# Changing a minibinder against a flavin reductase

The target was a flavin reductase from an unclassified Micromonospora.

Target sequence: MWCCRACGQQWPCPTARLLLKSEYADNNVSLSLYLCGLFYEATRDLYRLNPAGAPDPADMFARFVAWGVRREPLS

Starting binder sequence: MSRSEWREFFRDLRENVRESSLPRDKREAMLRVINLIEEYLERSSSYGLVKIFNVFRKALERILHAERPIDERALEEILEEVKREFA

Folding the sequences together gives this model.
């Protein structure tokens, strides 16, 4: 589940991020914990599939987790 | 992620905890765990990020799902468990 089937981008795509923010609107702490779990799973999975080309954990953290703590500006 | 990006991440996370609807005991316990994990992140390059954030996640989930208020003894047990992972 690390690429979006519908749009072809790496998960989480911009649409997935918006949907997750909406789903967790009053519970950013729970969103962060959920995203940390996915970060762990995805990093482990990609390392097992390709140890020599395993992604930098810091890049994986930015991809999966770091955006979730930021408050959405009102548009 | 740079050092400043990590600082911004933890600052935002703390703010989200403080402004959450969680009971005060849980918010205070989570803030203590966040402080400890950030300290380990800053002080050691020998621990992998994956392990650091898995330990972090488990500690926060334990606090989040606790059925009883987190008193000082329960918090000390959680903090000691975190410390043991990085001994």
């Amino acid at each position: 589940m690390w690429c979006c089937r519908a749009c072809g981008q790496q998960w989480p795509c911009p649409t997935a991020r918006l949907l997750l923010k909406s789903e967790y609107a009053d519970n950013n702490v729970s969103l962060s914990l959920y995203l940390c779990g996915l970060f762990y799973e995805a990093t482990r999975d990609l390392y097992r599939l390709n140890p020599a080309g395993a992604p930098d954990p810091a890049d994986m953290f930015a991809r999966f987790v770091a955006w979730g703590v930021r408050r959405e500006p009102l548009s | 992620m740079s050092r400043s990006e990590w600082r911004e991440f933890f600052r935002d996370l703390r703010e989200n905890v403080r402004e959450s609807s969680l009971p005060r005991d849980k918010r205070e316990a989570m803030l203590r765990v966040i402080n400890l994990i950030e300290e380990y992140l800053e002080r050691s390059s020998s621990y992998g990020l994956v392990k650091i954030f898995n330990v972090f996640r488990k500690a926060l989930e334990r606090i989040l799902h606790a059925e009883r208020p987190i008193d000082e003894r329960a918090l000390e047990e959680i903090l000691e468990e975190v410390k043991r992972e990085f001994a």

All structures and binding effects described here were predicted by computation, and none was measured.

## L to M at position 49, E to R at position 61

Our first candidate, with these changes to the binder's third helix, was predicted to be strongly deleterious. M49 kept leucine's contacts with target P57 and A58 and added F39 and F61, while R61, like the glutamate, only grazed target L33. Binder M1 and W6 lost packing, however, so a local gain came with losses elsewhere. The starting design remained our template.

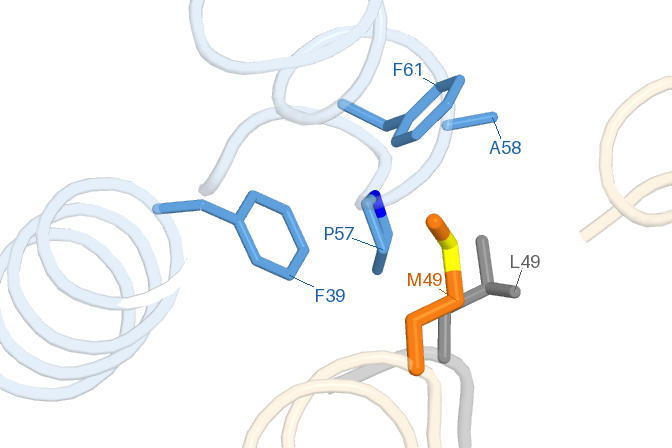
L to M at position 49 beside target F39, P57, A58 and F61, with the old side chain gray, the new one orange and target residues blue. Throughout, dashed lines are the polar contacts of just the one model drawn; the discussion ignores those that don't recur across predictions.

## N to L at position 54, L to V at position 60

The modelled interface deteriorated. Position 54 still lay against target Y40, and position 60 against target L33. The shorter valine may have filled its space less well, but the contacts did not explain the decline.

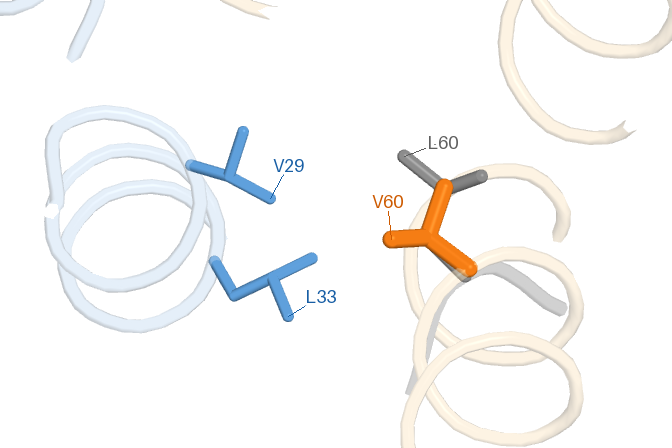
L to V at position 60, with target V29 and L33.

## F to L at position 9, F to M at position 53

This pair was predicted to be neutral. In the first helix, L9 gave up target V65 and reached R70, while M53 kept target F61 and added F39. Binder D12 shifted from target V69 to R70 and R71. Nonaromatic hydrophobic side chains seemed adequate here, but we kept the template.

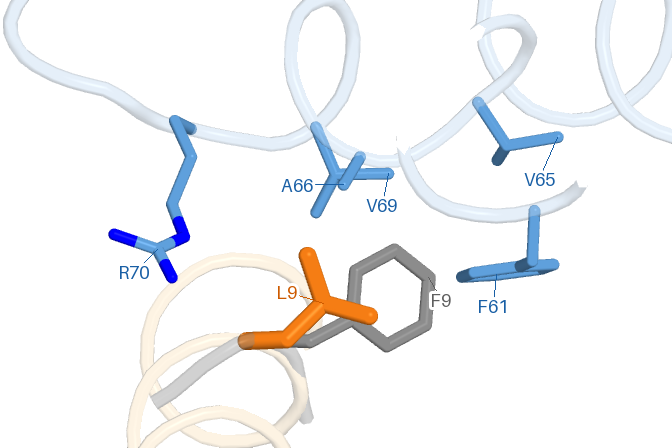
F to L at position 9, with target F61, V65, A66, V69 and R70.

## F to L at position 9, E to Q at position 61

Again the predicted effect was neutral. L9 made the same trade, and Q61 settled against target L33. Binder E8 gained a salt bridge to target R70, but binder R11 also came near that arginine, and the repulsion may have offset the attraction.

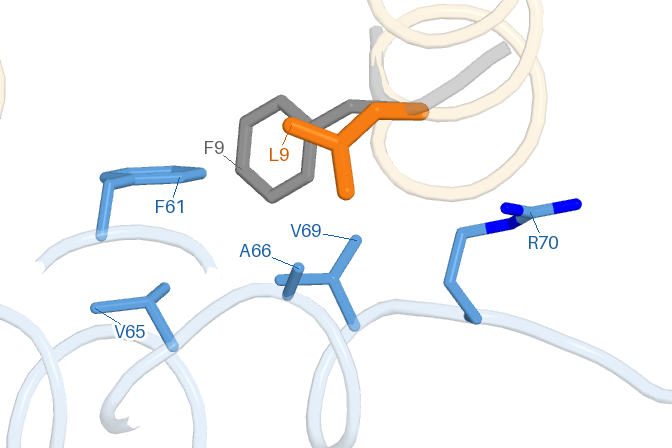
F to L at position 9, among target F61, V65, A66, V69 and R70.

## D to H at position 12, L to F at position 13

Together, these changes were predicted to strengthen binding. Both original residues had touched only target V69. Now H12 also reached R70, and F13 extended to V29 and S32. Binder F9 gained target S32, and binder F56 gained L33 and C36, although M1 lost its contacts. The larger ring plausibly filled space along the target helix, but we could not divide the credit. This candidate became the template.

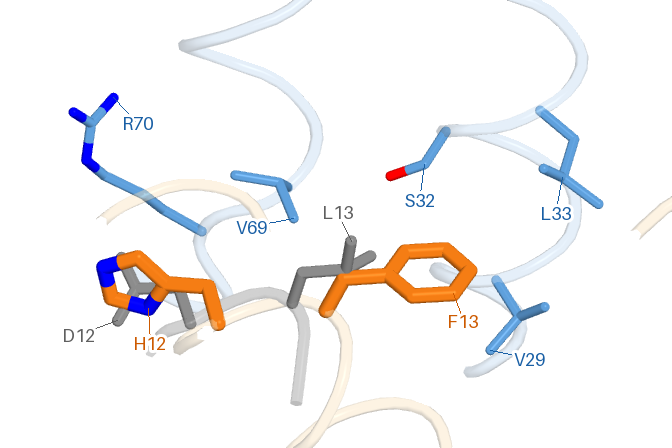
L to F at position 13 and D to H at position 12, with target V29, S32, L33, V69 and R70.

## E to Q at position 8, F to Y at position 13

The modelled interface neither improved nor deteriorated. Q8 lost a marginal contact with target R70. Y13 kept the ring's packing, added target L33 and formed a hydrogen bond to the V29 backbone. That bond may only have repaid the cost of taking a hydroxyl out of water.

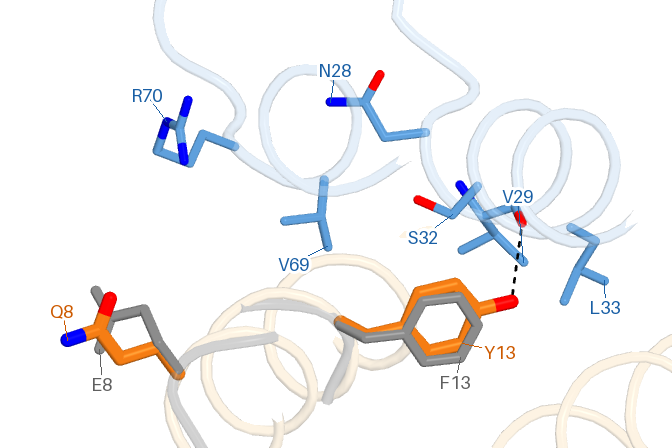
F to Y at position 13 and E to Q at position 8, with target N28, V29, S32, L33, V69 and R70.

## E to Q at position 5, N to E at position 16

This candidate was predicted to be neutral. Q5 rested against target F61, which the glutamate had only brushed. E16 stayed on target N28 and exchanged asparagine's hydrogen bond to the V69 backbone for a salt bridge with R71, perhaps an even trade.

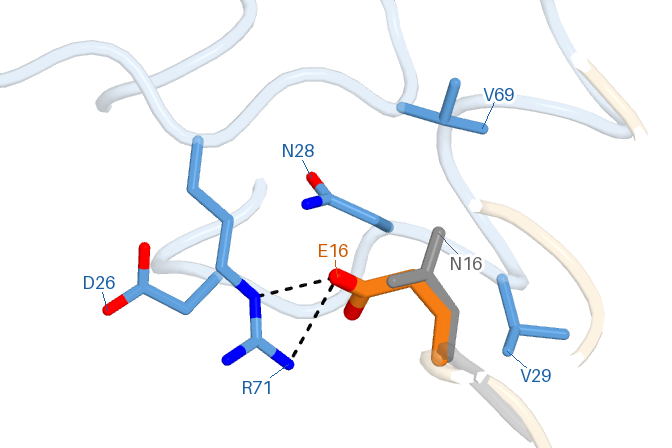
N to E at position 16, with target D26, N28, V29, V69 and R71.

## V to Y at position 50, E to W at position 61

Here the predicted effect was strongly negative. Y50 kept target Y40 and T43 but lost valine's contact with F39, and W61 simply stayed against target L33. Either large ring may have fitted poorly, even though binder F13 and L64 gained contact with L33.

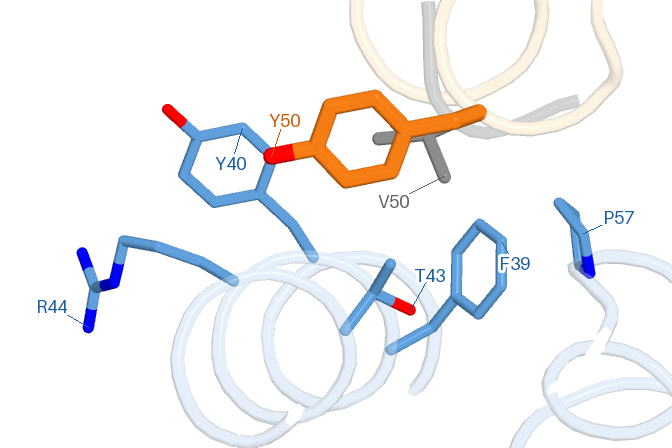
V to Y at position 50, with target F39, Y40, T43, R44 and P57.

## E to G at position 5, L to R at position 60

These changes were predicted to weaken binding greatly, and the candidate could not be placed reliably on the target. In the template, L60 lay against target L33, an unwelcoming neighbour for a charge. Glycine might also have loosened the first helix, where E5 had skimmed target A58 and F61.

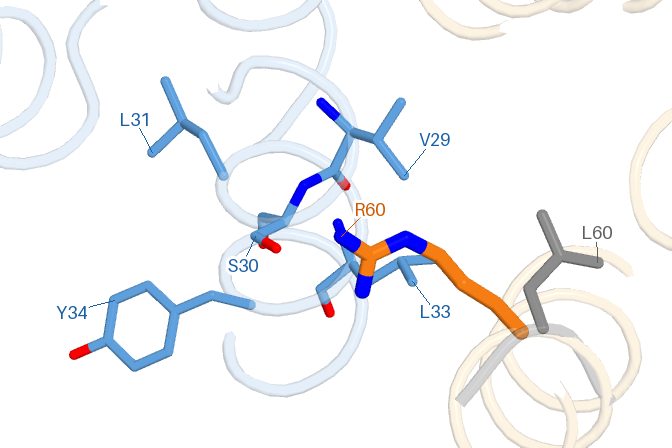
L to R at position 60, laid onto the template's pose, with target V29, S30, L31, L33 and Y34.

## V to T at position 17, N to D at position 54

The predicted effect was neutral. T17 remained at the fringe of target V29, and D54 lay against target Y40 as asparagine had. Both changes roughly preserved side-chain shape, which may explain why they were tolerated.

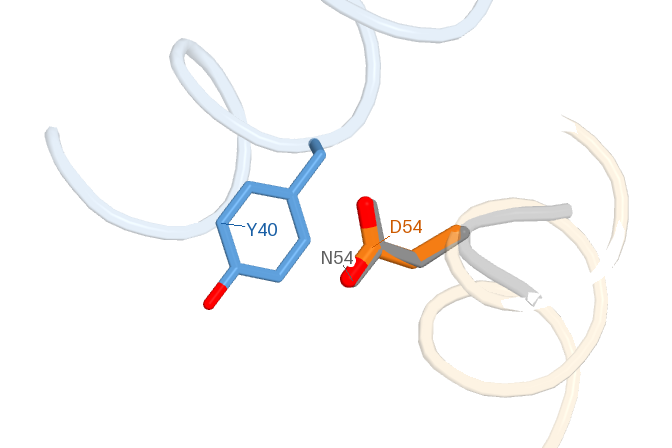
N to D at position 54, beside target Y40.

## E to M at position 5, F to L at position 9

The modelled interface deteriorated sharply. M5 made no lasting contact, and L9 lost target S32 and V65 while gaining A66. Binder F13 also came away from target V29 and S32, and F56 from L33. Remember that L9 had appeared in neutral candidates before F13 arrived. The rings at 9 and 13 may have come to support each other, or M5 may have been responsible.

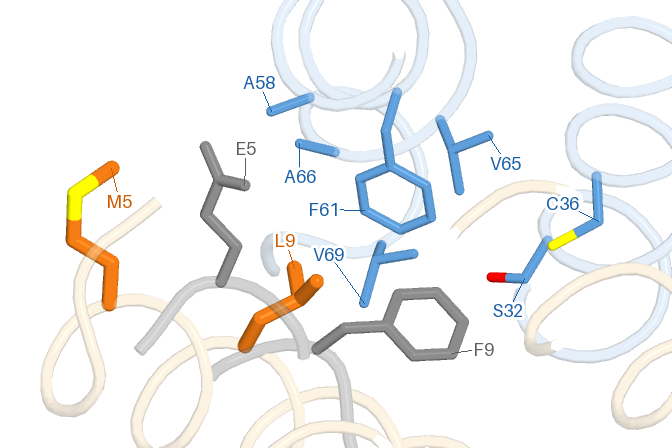
F to L at position 9 and E to M at position 5, with target S32, C36, A58, F61, V65, A66 and V69.

## H to Q at position 12, N to Y at position 16

This pair was predicted to be beneficial. Q12 kept target V69 and released R70. Y16 preserved asparagine's contacts with target N28 and R71 and the hydrogen bond to the V69 backbone, and it added packing against V69, which binder F13 relinquished. Binder S2 gained target A58, and L49 gained F39 and F61. Tyrosine's combination of ring and hydroxyl probably suited this partly polar patch, though Q12 may have contributed. We carried both forward as the new template.

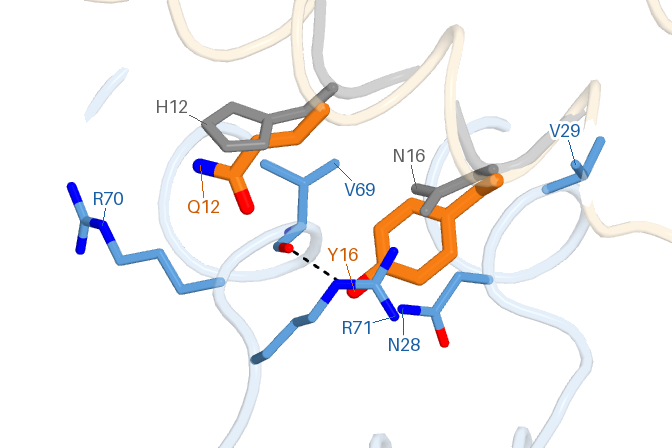
N to Y at position 16 and H to Q at position 12, with target N28, V29, V69, R70 and R71.

## V to Y at position 17, L to I at position 60

A large weakening of binding was predicted. Y17 reached target V29 no better than valine, and I60 still met target L33. However, binder M30 lost target V29, F56 lost L33, and S2 lost A58. The added bulk at 17 or the altered branching at 60 may have disturbed neighbouring packing.

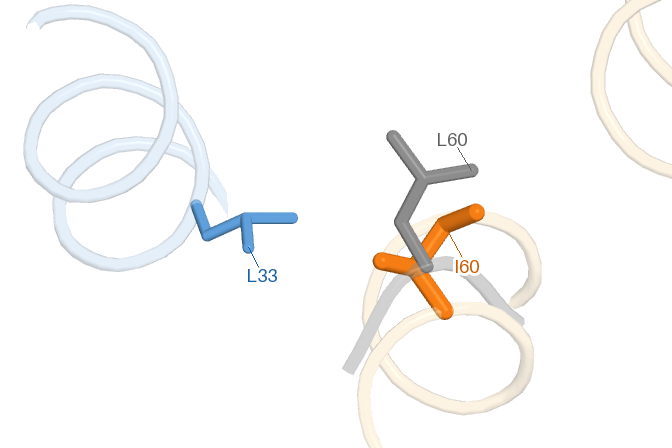
L to I at position 60, beside target L33.

## Y to T at position 16, E to Q at position 19

The predicted effect was negative. T16 retained only target N28, losing V69, R71 and the backbone hydrogen bond, while Q19 lost glutamate's salt bridge to R71. Shortening one side chain and neutralizing the other apparently released this edge of the interface.

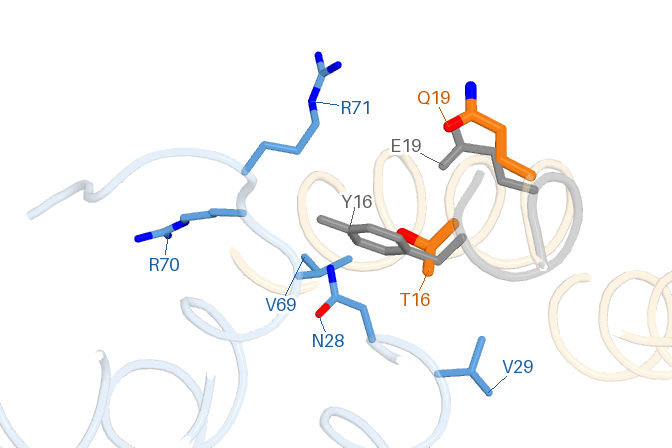
Y to T at position 16 and E to Q at position 19, with target N28, V29, V69, R70 and R71.

## Y to F at position 16, L to I at position 49

This candidate was predicted to be deleterious. F16 kept tyrosine's packing but, lacking the hydroxyl, lost the hydrogen bond to target V69. I49 held target P57 but no longer reached F39 or F61. Either loss could have accounted for the result.

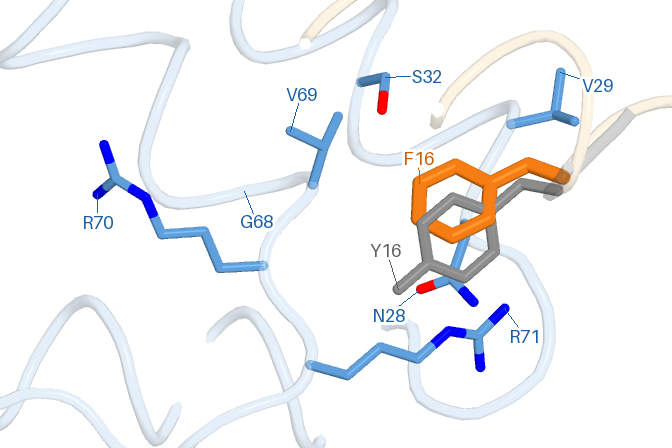
Y to F at position 16, with target N28, V29, S32, G68, V69, R70 and R71.

## F to H at position 53, L to F at position 64

These changes were predicted to be strongly deleterious, leaving no dependable model of the complex. F53 had sat against target C36, F39 and F61, a hydrophobic patch that had tolerated methionine but might reject polar histidine. L64 had only skirted target S30 and L33, and a ring there could also have interfered.

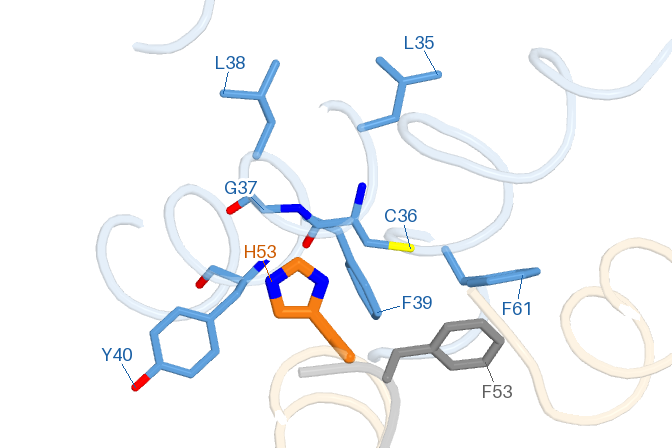
F to H at position 53, laid onto the template's pose, with target L35, C36, G37, L38, F39, Y40 and F61.

## What the predictions favor

The best design was the template carrying D to Q at position 12, L to F at position 13 and N to Y at position 16. It was predicted to bind better than the start, with a confidently modelled interface.

Final binder sequence: MSRSEWREFFRQFREYVRESSLPRDKREAMLRVINLIEEYLERSSSYGLVKIFNVFRKALERILHAERPIDERALEEILEEVKREFA

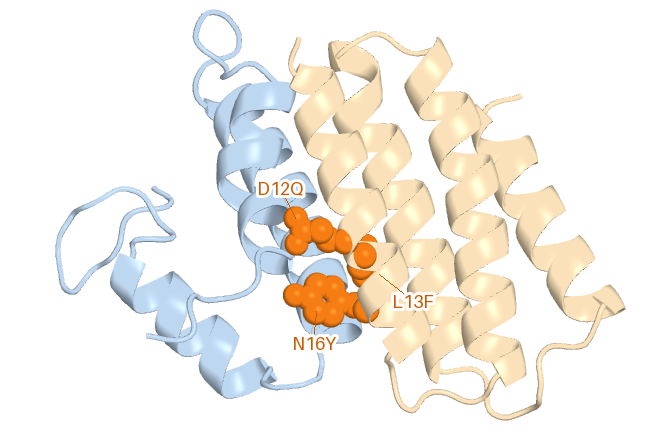
The final complex, with the target pale blue, the binder pale orange and side chains that differ from the start as orange spheres.

So what did this target want? On the binder's first helix, the predictions favored aromatic rings at 9 and 13, covering target V29, S32, F61, V65 and V69, with W6 also on F61. Beside Q12, they favored a tyrosine at 16 that both packed and bonded to the V69 backbone, and an acid at 19 facing target R71.

On the third helix, they favored hydrophobic L49, V50 and F53 around target F39, with F56 and L60 against L33. A small polar residue sufficed at 54, and R57 lay over target C36 and G37.

Since changes came in pairs, the warnings are tentative. The predictions argued against replacing L49 or L60, losing the hydroxyl at 16, putting histidine at 53, placing glycine or methionine at 5, and adding bulk at 17, 50, 61 or 64.